Substitutions in an antibody against ThiS

The target is the sulfur carrier protein ThiS from Candidatus Pelagibacteraceae: MEIQLNGNAYPLDKECNIDDFLSKLSIDKTKVAVELNKSVVPKDKYSVTKLAHKDVVEIVTFIGGG

The starting antibody Fv, numbered sequentially along each chain (H: heavy, L: light; target residues take no prefix), is: VH: QVQLQESGPGLVKPSETLSLTCTVSGGSISGGYYYWGWIRQPPGKGLEWIGSILYDGSTNYNPSLKSRVTISVDTSKNQFSLKMNSMTAADTAVYYCARERESVIIDDPNVATSWIGYWGQGTLVTVSS VL: QSALTQPPSVSGAPGQRVAISCTGSSAYLAADGNVHWYQQLPRTAPKLLIYGGSKRPSGVPDRFSGSQSGTSASLVITGLQPEDEADYFCQSLENSRRVLVFGTGTKVTVL

Folding the sequences together gives this model.
Amino acid sequence: MEIQLNGNAYPLDKECNIDDFLSKLSIDKTKVAVELNKSVVPKDKYSVTKLAHKDVVEIVTFIGGG
Amino acid sequence: QVQLQESGPGLVKPSETLSLTCTVSGGSISGGYYYWGWIRQPPGKGLEWIGSILYDGSTNYNPSLKSRVTISVDTSKNQFSLKMNSMTAADTAVYYCARERESVIIDDPNVATSWIGYWGQGTLVTVSS
Amino acid sequence: QSALTQPPSVSGAPGQRVAISCTGSSAYLAADGNVHWYQQLPRTAPKLLIYGGSKRPSGVPDRFSGSQSGTSASLVITGLQPEDEADYFCQSLENSRRVLVFGTGTKVTVL
Repeated sequence: MEIQLNGNAYPLDKECNIDDFLSKLSIDKTKVAVELNKSVVPKDKYSVTKLAHKDVVEIVTFIGGG
Repeated sequence: QVQLQESGPGLVKPSETLSLTCTVSGGSISGGYYYWGWIRQPPGKGLEWIGSILYDGSTNYNPSLKSRVTISVDTSKNQFSLKMNSMTAADTAVYYCARERESVIIDDPNVATSWIGYWGQGTLVTVSS
Repeated sequence: QSALTQPPSVSGAPGQRVAISCTGSSAYLAADGNVHWYQQLPRTAPKLLIYGGSKRPSGVPDRFSGSQSGTSASLVITGLQPEDEADYFCQSLENSRRVLVFGTGTKVTVL
């Protein structure tokens, strides 16, 4: 399966949730926000939100309170 | 989609304070993860980033200007503003408001990058007695 | 003393290829994707042309392309047209102080 990640095609071997995805990318989830299909995913939903084929994922930095 | 419009006086006296407001339409300042910024361009010269603000009031400033710049946001009016003290002739420029996007570089996620997706039309501010 | 340097001008005939370099320290250019480009037509605001080193926003013709290599980034215009006569700026984020830094600017002249 394939997603769009920060504007680029990105292949996924299998379904994964956002927590596992950020860990695979070595991204500290406390320093970013994740938009899935143009909607912000709350951090407490990362472990139960699975990425699917053709999802649009943006990983953005956010300094202020989130 | 998103549109940005600067407003404020076009003439400022030396030593006085510039005050500009940017009105955002076609989108909400609090509706996503964007920085809201100010950039200036002296006539015939290059671009200088002044600073930016998040919807929660958190700011970043160009260190060369930081001592005389304040950027603020009013989410209820969907506006953000620039205040710059102690204006001189060297501050004569076109001032732009902008929407910035900051992201990680996926292949090097300790590195952030930022770009400007939308610019206002710009407003000329002349500093003259 | 801009941290990002561009040639002051480049020129080409209609239909030709021009390239604009953007050079600076590794703090700006070593990470692929930390260079963005803007087009500024006469008496108008700048417009995003290329972001993330090579990505085109919707509405930007594919004759504009960007790339990075080492301590240099490049904007290429192929099939040069009269309406491409404008100023072009590169831009990066300086991470240690979190400052947006613009290049010195390049005027493209269509002969």

All structures and binding changes here are computed predictions, not observations.

Carrying asparagine in place of H:Tyr33, glycine in place of H:Arg101, aspartate in place of H:Glu102 and proline in place of H:Val104, the binder is predicted to be far weaker than the starting baseline. The model cannot place it reliably. Originally, H:Tyr33 rests against Ala33, Val40, Val60 and Phe62, while in CDR-H3, H:Arg101 forms a salt bridge with Glu35, H:Glu102 hydrogen-bonds to Thr61, and H:Val104 contacts Asn6 and Ile59. Any of these could matter.

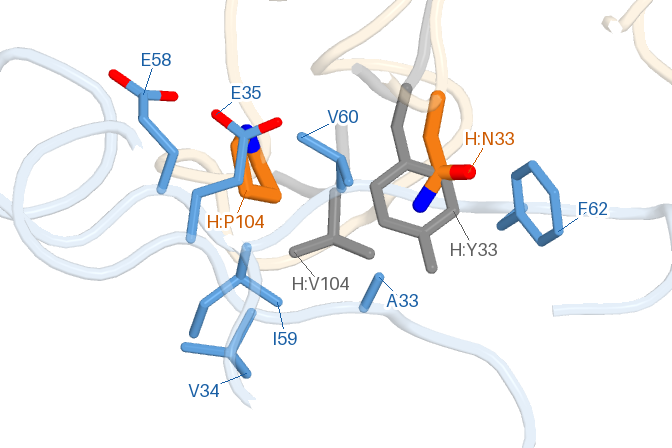
Asparagine at H:33 and proline at H:104, overlaid on the earlier pose near Ile59, Val60 and Phe62, with old side chains gray, new ones orange and target residues blue. These views use one predicted model apiece and draw its polar contacts as dashes; the text follows the consensus of the predictions, so the two can differ.

Given phenylalanine in place of H:Tyr55 and leucine in place of H:Ser103, the binder is predicted to bind better. Position H:55 in CDR-H2 loses contact with Phe62. At H:103, hydrogen bonds to Asn6 and Ile59 give way to packing against Asn6 and Val60, and H:Val104 gains a backbone hydrogen bond with Ile59. Covering nonpolar Val60 may help, though neither substitution is isolated. This becomes the baseline.

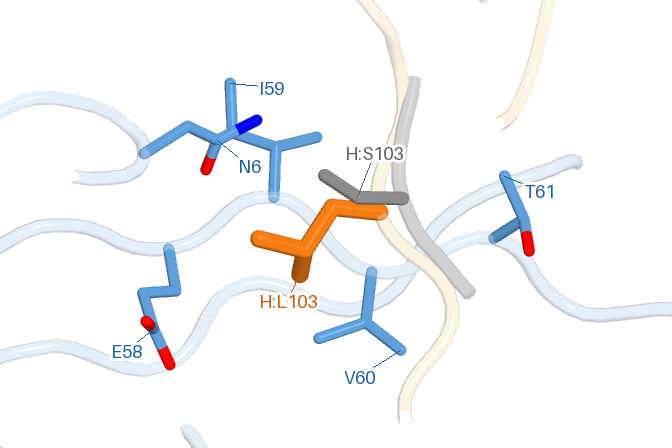
Leucine at H:103 near Asn6, Ile59 and Val60.

With tyrosine in place of H:Asn60 and arginine in place of H:Leu103, modelled binding is looser than the baseline's. Position H:60 only grazes the target either way. The arginine hydrogen-bonds to the Asn6 backbone but leaves Val60, and its neighbors lose contacts with Thr61, which may outweigh the new bond.

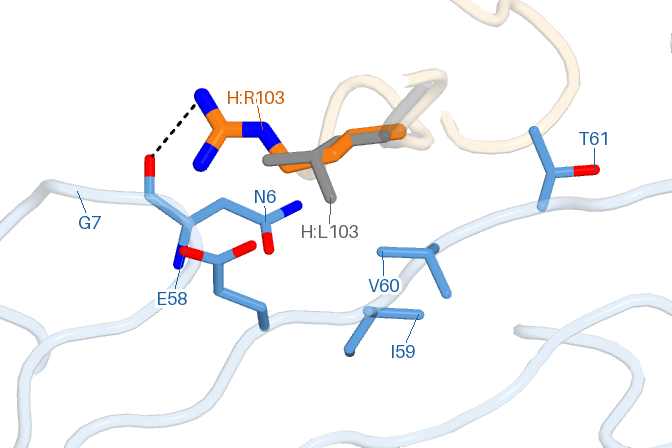
Arginine at H:103 near Asn6, Glu58 and Val60.

Against the target, the variant with leucine in place of H:Val111 and proline in place of L:Ala30 is predicted to outperform the baseline. Neither position, in CDR-H3 and CDR-L1 respectively, holds a steady target contact before or after, so contacts do not explain the gain. Both substitutions carry forward.

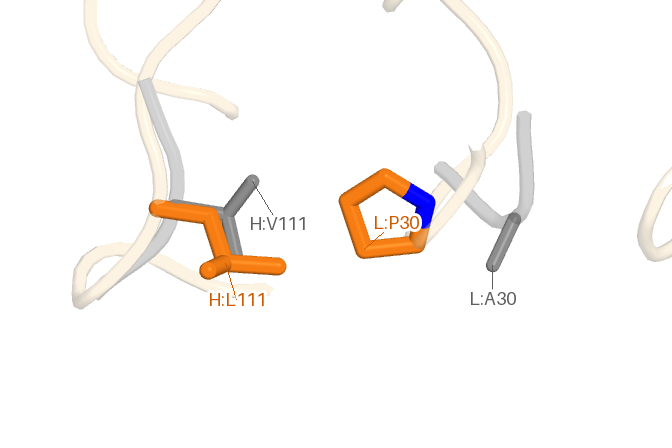
Leucine at H:111 and proline at L:30, with no target residue close enough to draw.

Per the model, tryptophan in place of H:Tyr33, histidine in place of H:Arg101, and tyrosine in place of both H:Leu103 and H:Ile106 move binding sharply downward. No dependable pose emerges. In the baseline, H:Arg101 pairs with Glu35 and Glu58, and H:Ile106 lies against Leu5 and Asn6. Short, mostly neutral histidine would struggle to replace those salt bridges, and the larger rings may crowd the interface.

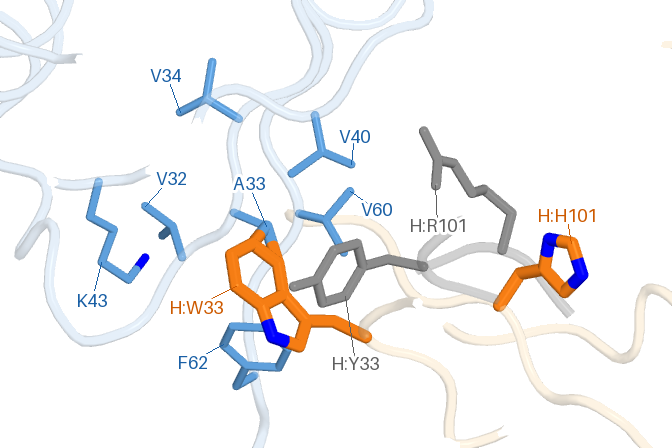
Tryptophan at H:33 and histidine at H:101 near Ala33, Val40 and Val60.

For isoleucine in place of H:Leu103 and glutamate in place of H:Val104, the computed verdict is strongly unfavorable. The pose is again uncertain. The baseline leucine touches Asn6, Glu58 and Val60, and the valine sits against Ile59 and Thr61. A charge beside Ile59 may be costly, although isoleucine's different branching could also contribute.

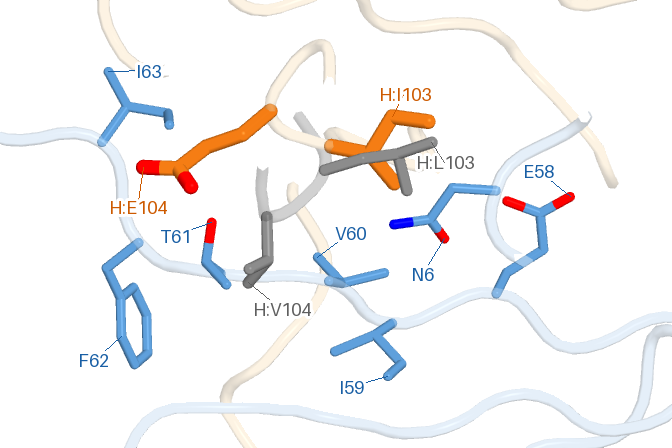
Isoleucine at H:103 and glutamate at H:104 near Ile59, Val60 and Thr61.

Carrying arginine in place of both H:Phe55 and H:Leu103, serine in place of H:Glu102 and asparagine in place of L:Asp32, the binder is expected to be about as strong as the baseline. H:55 and L:32 stay clear of the target, and serine holds Thr61 through the backbone. H:Arg103 again leaves Val60 but now pairs with Glu58, while L:Lys55 gains hydrogen bonds to Gly7 and Asn8. Polar gains may offset lost packing, and the baseline stands.

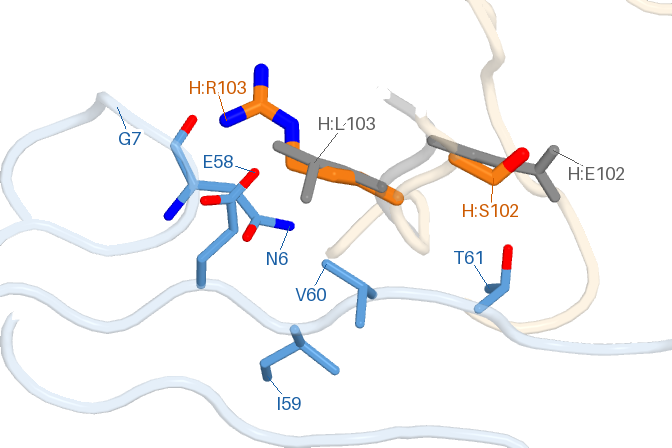
Serine at H:102 and arginine at H:103 near Glu58 and Thr61.

If it receives valine in place of H:Tyr33, arginine in place of H:Tyr35, tyrosine in place of H:Phe55 and histidine in place of L:Arg98, the binder is expected to bind better. In CDR-H1, valine only brushes the patch the tyrosine covered. Previously out of contact, H:35 now grazes Phe62, and H:55 grazes Gly64 and Gly65; L:98 stays away. L:Lys55 gains a hydrogen bond to Asn8, but such modest contacts do not clearly explain the result. All four substitutions enter the baseline.

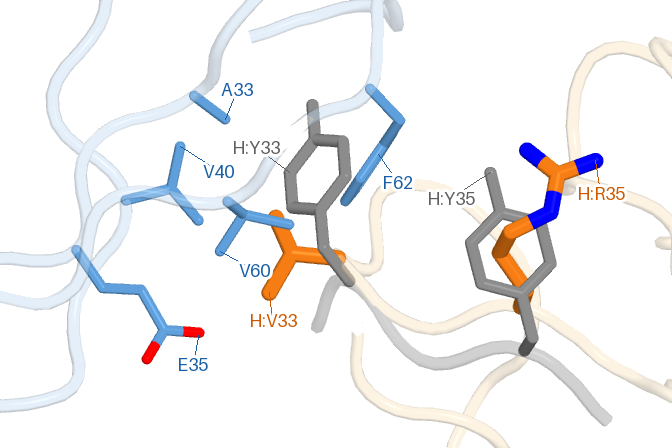
Valine at H:33 and arginine at H:35 near Val40, Val60 and Phe62.

With tyrosine in place of H:Val33 and leucine in place of H:Ala112, computed binding is much looser. The tyrosine recovers its original packing and the leucine presses on Thr61, which alanine only skimmed, while L:Lys55 loses Asn8. More contact need not help: the added bulk may shift the binder unfavorably.

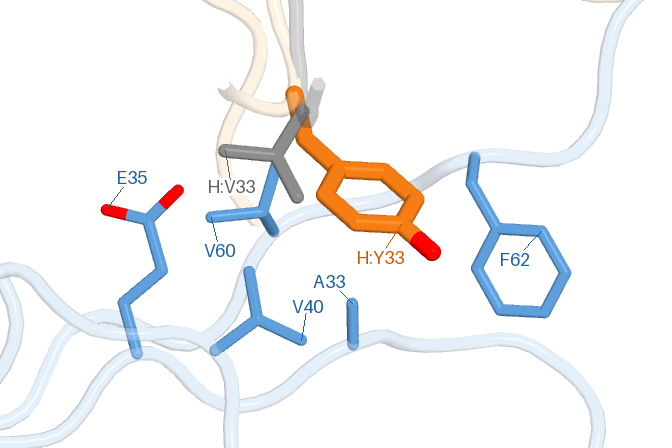
Tyrosine at H:33 near Ala33, Val40, Val60 and Phe62.

The variant with threonine in place of H:Leu103 and arginine in place of L:Lys55 is predicted to perform worse than the baseline. Threonine touches Ile59 rather than Asn6, Glu58 and Val60, perhaps being too short to span them. The arginine, in CDR-L2, keeps Gly7 but lacks the hydrogen bond to Asn8.

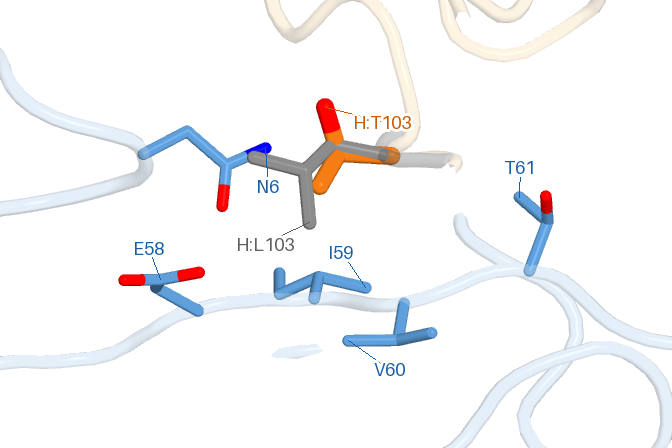
Threonine at H:103 near Glu58, Ile59 and Val60.

Per the model, phenylalanine in place of H:Tyr55 and tyrosine in place of H:Leu103 leave binding about level. Phenylalanine trades the glycines for Phe62. Tyrosine keeps leucine's partners and hydrogen-bonds to Glu58, so a ring evidently can fit here. Neither substitution is kept.

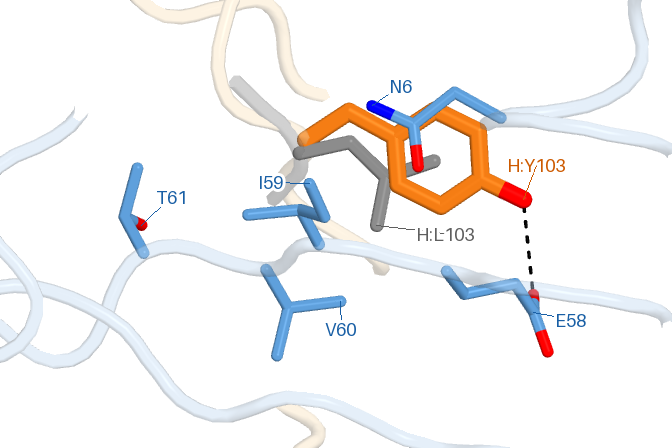
Tyrosine at H:103 near Asn6, Glu58 and Val60.

For phenylalanine in place of H:Leu54 and leucine in place of H:Val104, the computed verdict is unfavorable. The phenylalanine keeps Phe62 but loses Ile63. The leucine retains valine's contacts, including Ile27, and reaches Val32, while L:Lys55 loses Asn8. Both substitutions stay hydrophobic, so shape may be the difficulty.

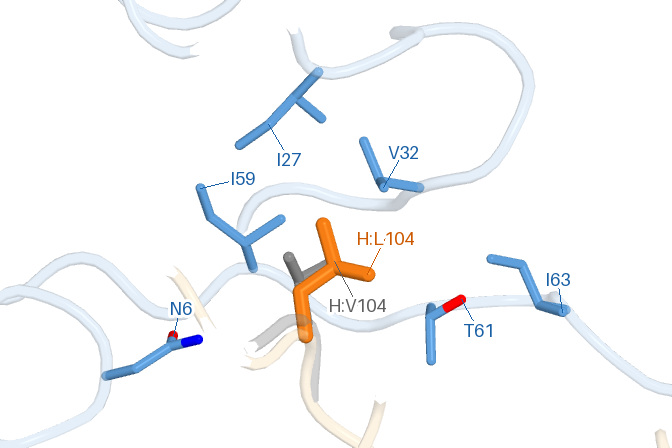
Leucine at H:104 near Ile27, Val32 and Ile59.

Carrying asparagine in place of H:Arg101 and phenylalanine in place of H:Leu103, the binder is predicted to be far weaker. It has no trustworthy pose. Since tyrosine is tolerated at H:103, suspicion falls mainly on the neutral asparagine, which cannot form salt bridges with Glu35 and Glu58.

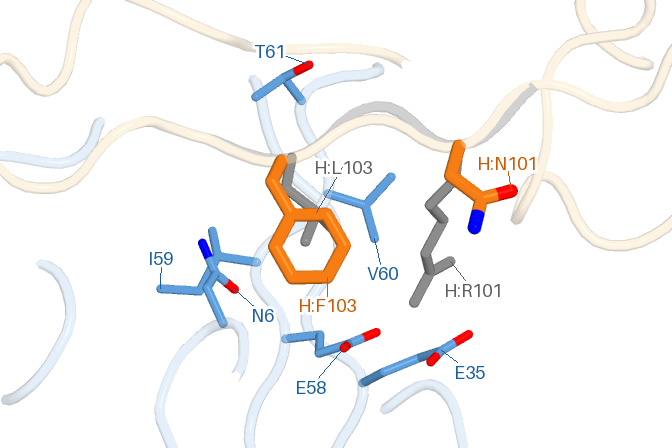
Asparagine at H:101 and phenylalanine at H:103, overlaid on the earlier pose near Glu35, Glu58 and Val60.

Given valine in place of H:Glu102 and isoleucine in place of H:Val104, the binder is expected to bind much as before. Both keep their backbone hydrogen bonds, though H:102 loses its other hydrogen bond to Thr61 and H:104 leaves that residue. CDR-H2 gains contacts from Ile63 to Gly65. The backbone pairing may matter more than the glutamate side chain. The baseline is unchanged.

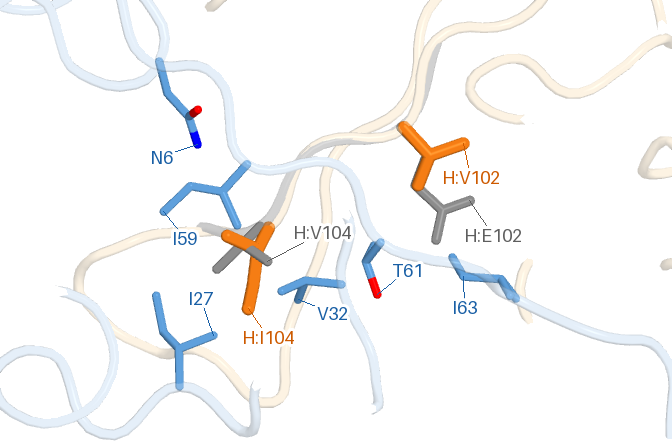
Valine at H:102 and isoleucine at H:104 near Ile27, Ile59 and Thr61.

With arginine in place of H:Leu54, tryptophan in place of H:Tyr55, glutamate in place of H:Leu103 and glutamine in place of H:Val104, modelled binding is much looser. H:54 loses Ile63, H:55 loses contact altogether, and L:Lys55 loses Asn8. The glutamate sits near Glu58, where repulsion is expected, and glutamine puts a polar group against Ile27 and Ile59. New CDR-H2 bonds to the terminal glycines apparently cannot compensate.

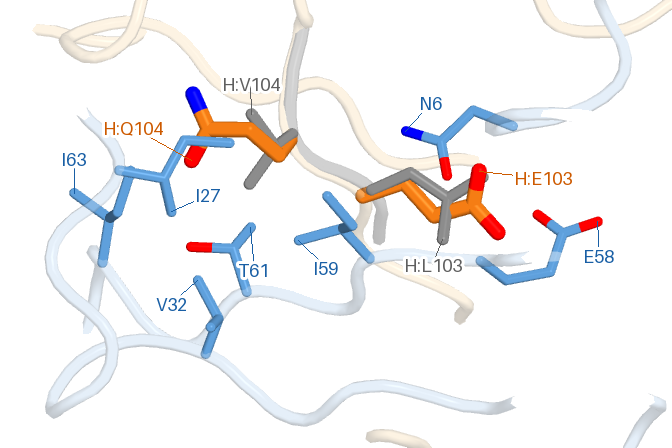
Glutamate at H:103 and glutamine at H:104 near Ile27, Glu58 and Ile59.

The variant with glutamate in place of H:Leu54, asparagine in place of H:Asp56, lysine in place of H:Arg101 and tryptophan in place of H:Leu103 is predicted to perform on par with the baseline. Glutamate keeps Phe62 and Ile63 and adds hydrogen bonds to the target backbone, while asparagine settles against Gly64. Tryptophan gives up Val60 but hydrogen-bonds to Glu58. Lysine preserves both salt bridges, suggesting that positive charge is what H:101 needs. The baseline stands.

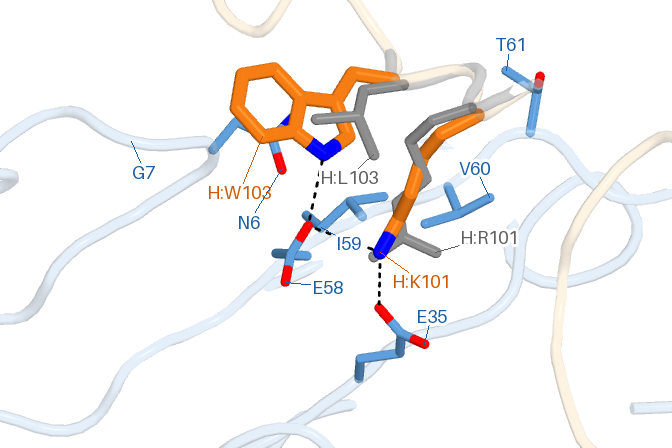
Lysine at H:101 and tryptophan at H:103 near Glu35, Glu58 and Val60.

The best design comes from step eight and is predicted to bind far better than the start, with a confidently modelled interface. It carries H:Val33, H:Arg35, H:Leu103, H:Leu111, L:Pro30 and L:His98, with H:Tyr55 restored: VH: QVQLQESGPGLVKPSETLSLTCTVSGGSISGGVYRWGWIRQPPGKGLEWIGSILYDGSTNYNPSLKSRVTISVDTSKNQFSLKMNSMTAADTAVYYCARERELVIIDDPNLATSWIGYWGQGTLVTVSS VL: QSALTQPPSVSGAPGQRVAISCTGSSAYLPADGNVHWYQQLPRTAPKLLIYGGSKRPSGVPDRFSGSQSGTSASLVITGLQPEDEADYFCQSLENSRHVLVFGTGTKVTVL

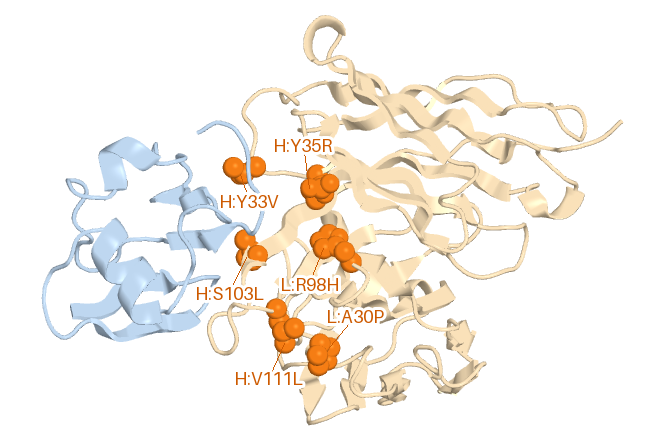
The final complex, target pale blue and binder pale orange, with side chains that differ from the start as orange spheres.

The predictions favor an interface carried by CDR-H3. Position H:101 wants arginine or lysine facing Glu35 and Glu58, and H:102 tolerates several side chains while its backbone pairs with Thr61. Leucine suits H:103, across Asn6, Glu58 and Val60; tyrosine, tryptophan and sometimes arginine appear in equally good variants when they bond to Glu58. Position H:104 favors valine or isoleucine against Ile27 and Ile59, with backbone bonds to Asn6 and Ile59. Nonpolar H:Ile106 and H:Pro109 cover Leu5 and Ile27, while at the edges H:54 should reach both Phe62 and Ile63, and L:Lys55 should reach Gly7 and Asn8.

Although every step combines substitutions, the predictions argue against removing the charge at H:101, placing an acid or a short side chain at H:103, putting proline or polar groups at H:104, and enlarging H:33 and H:112 together.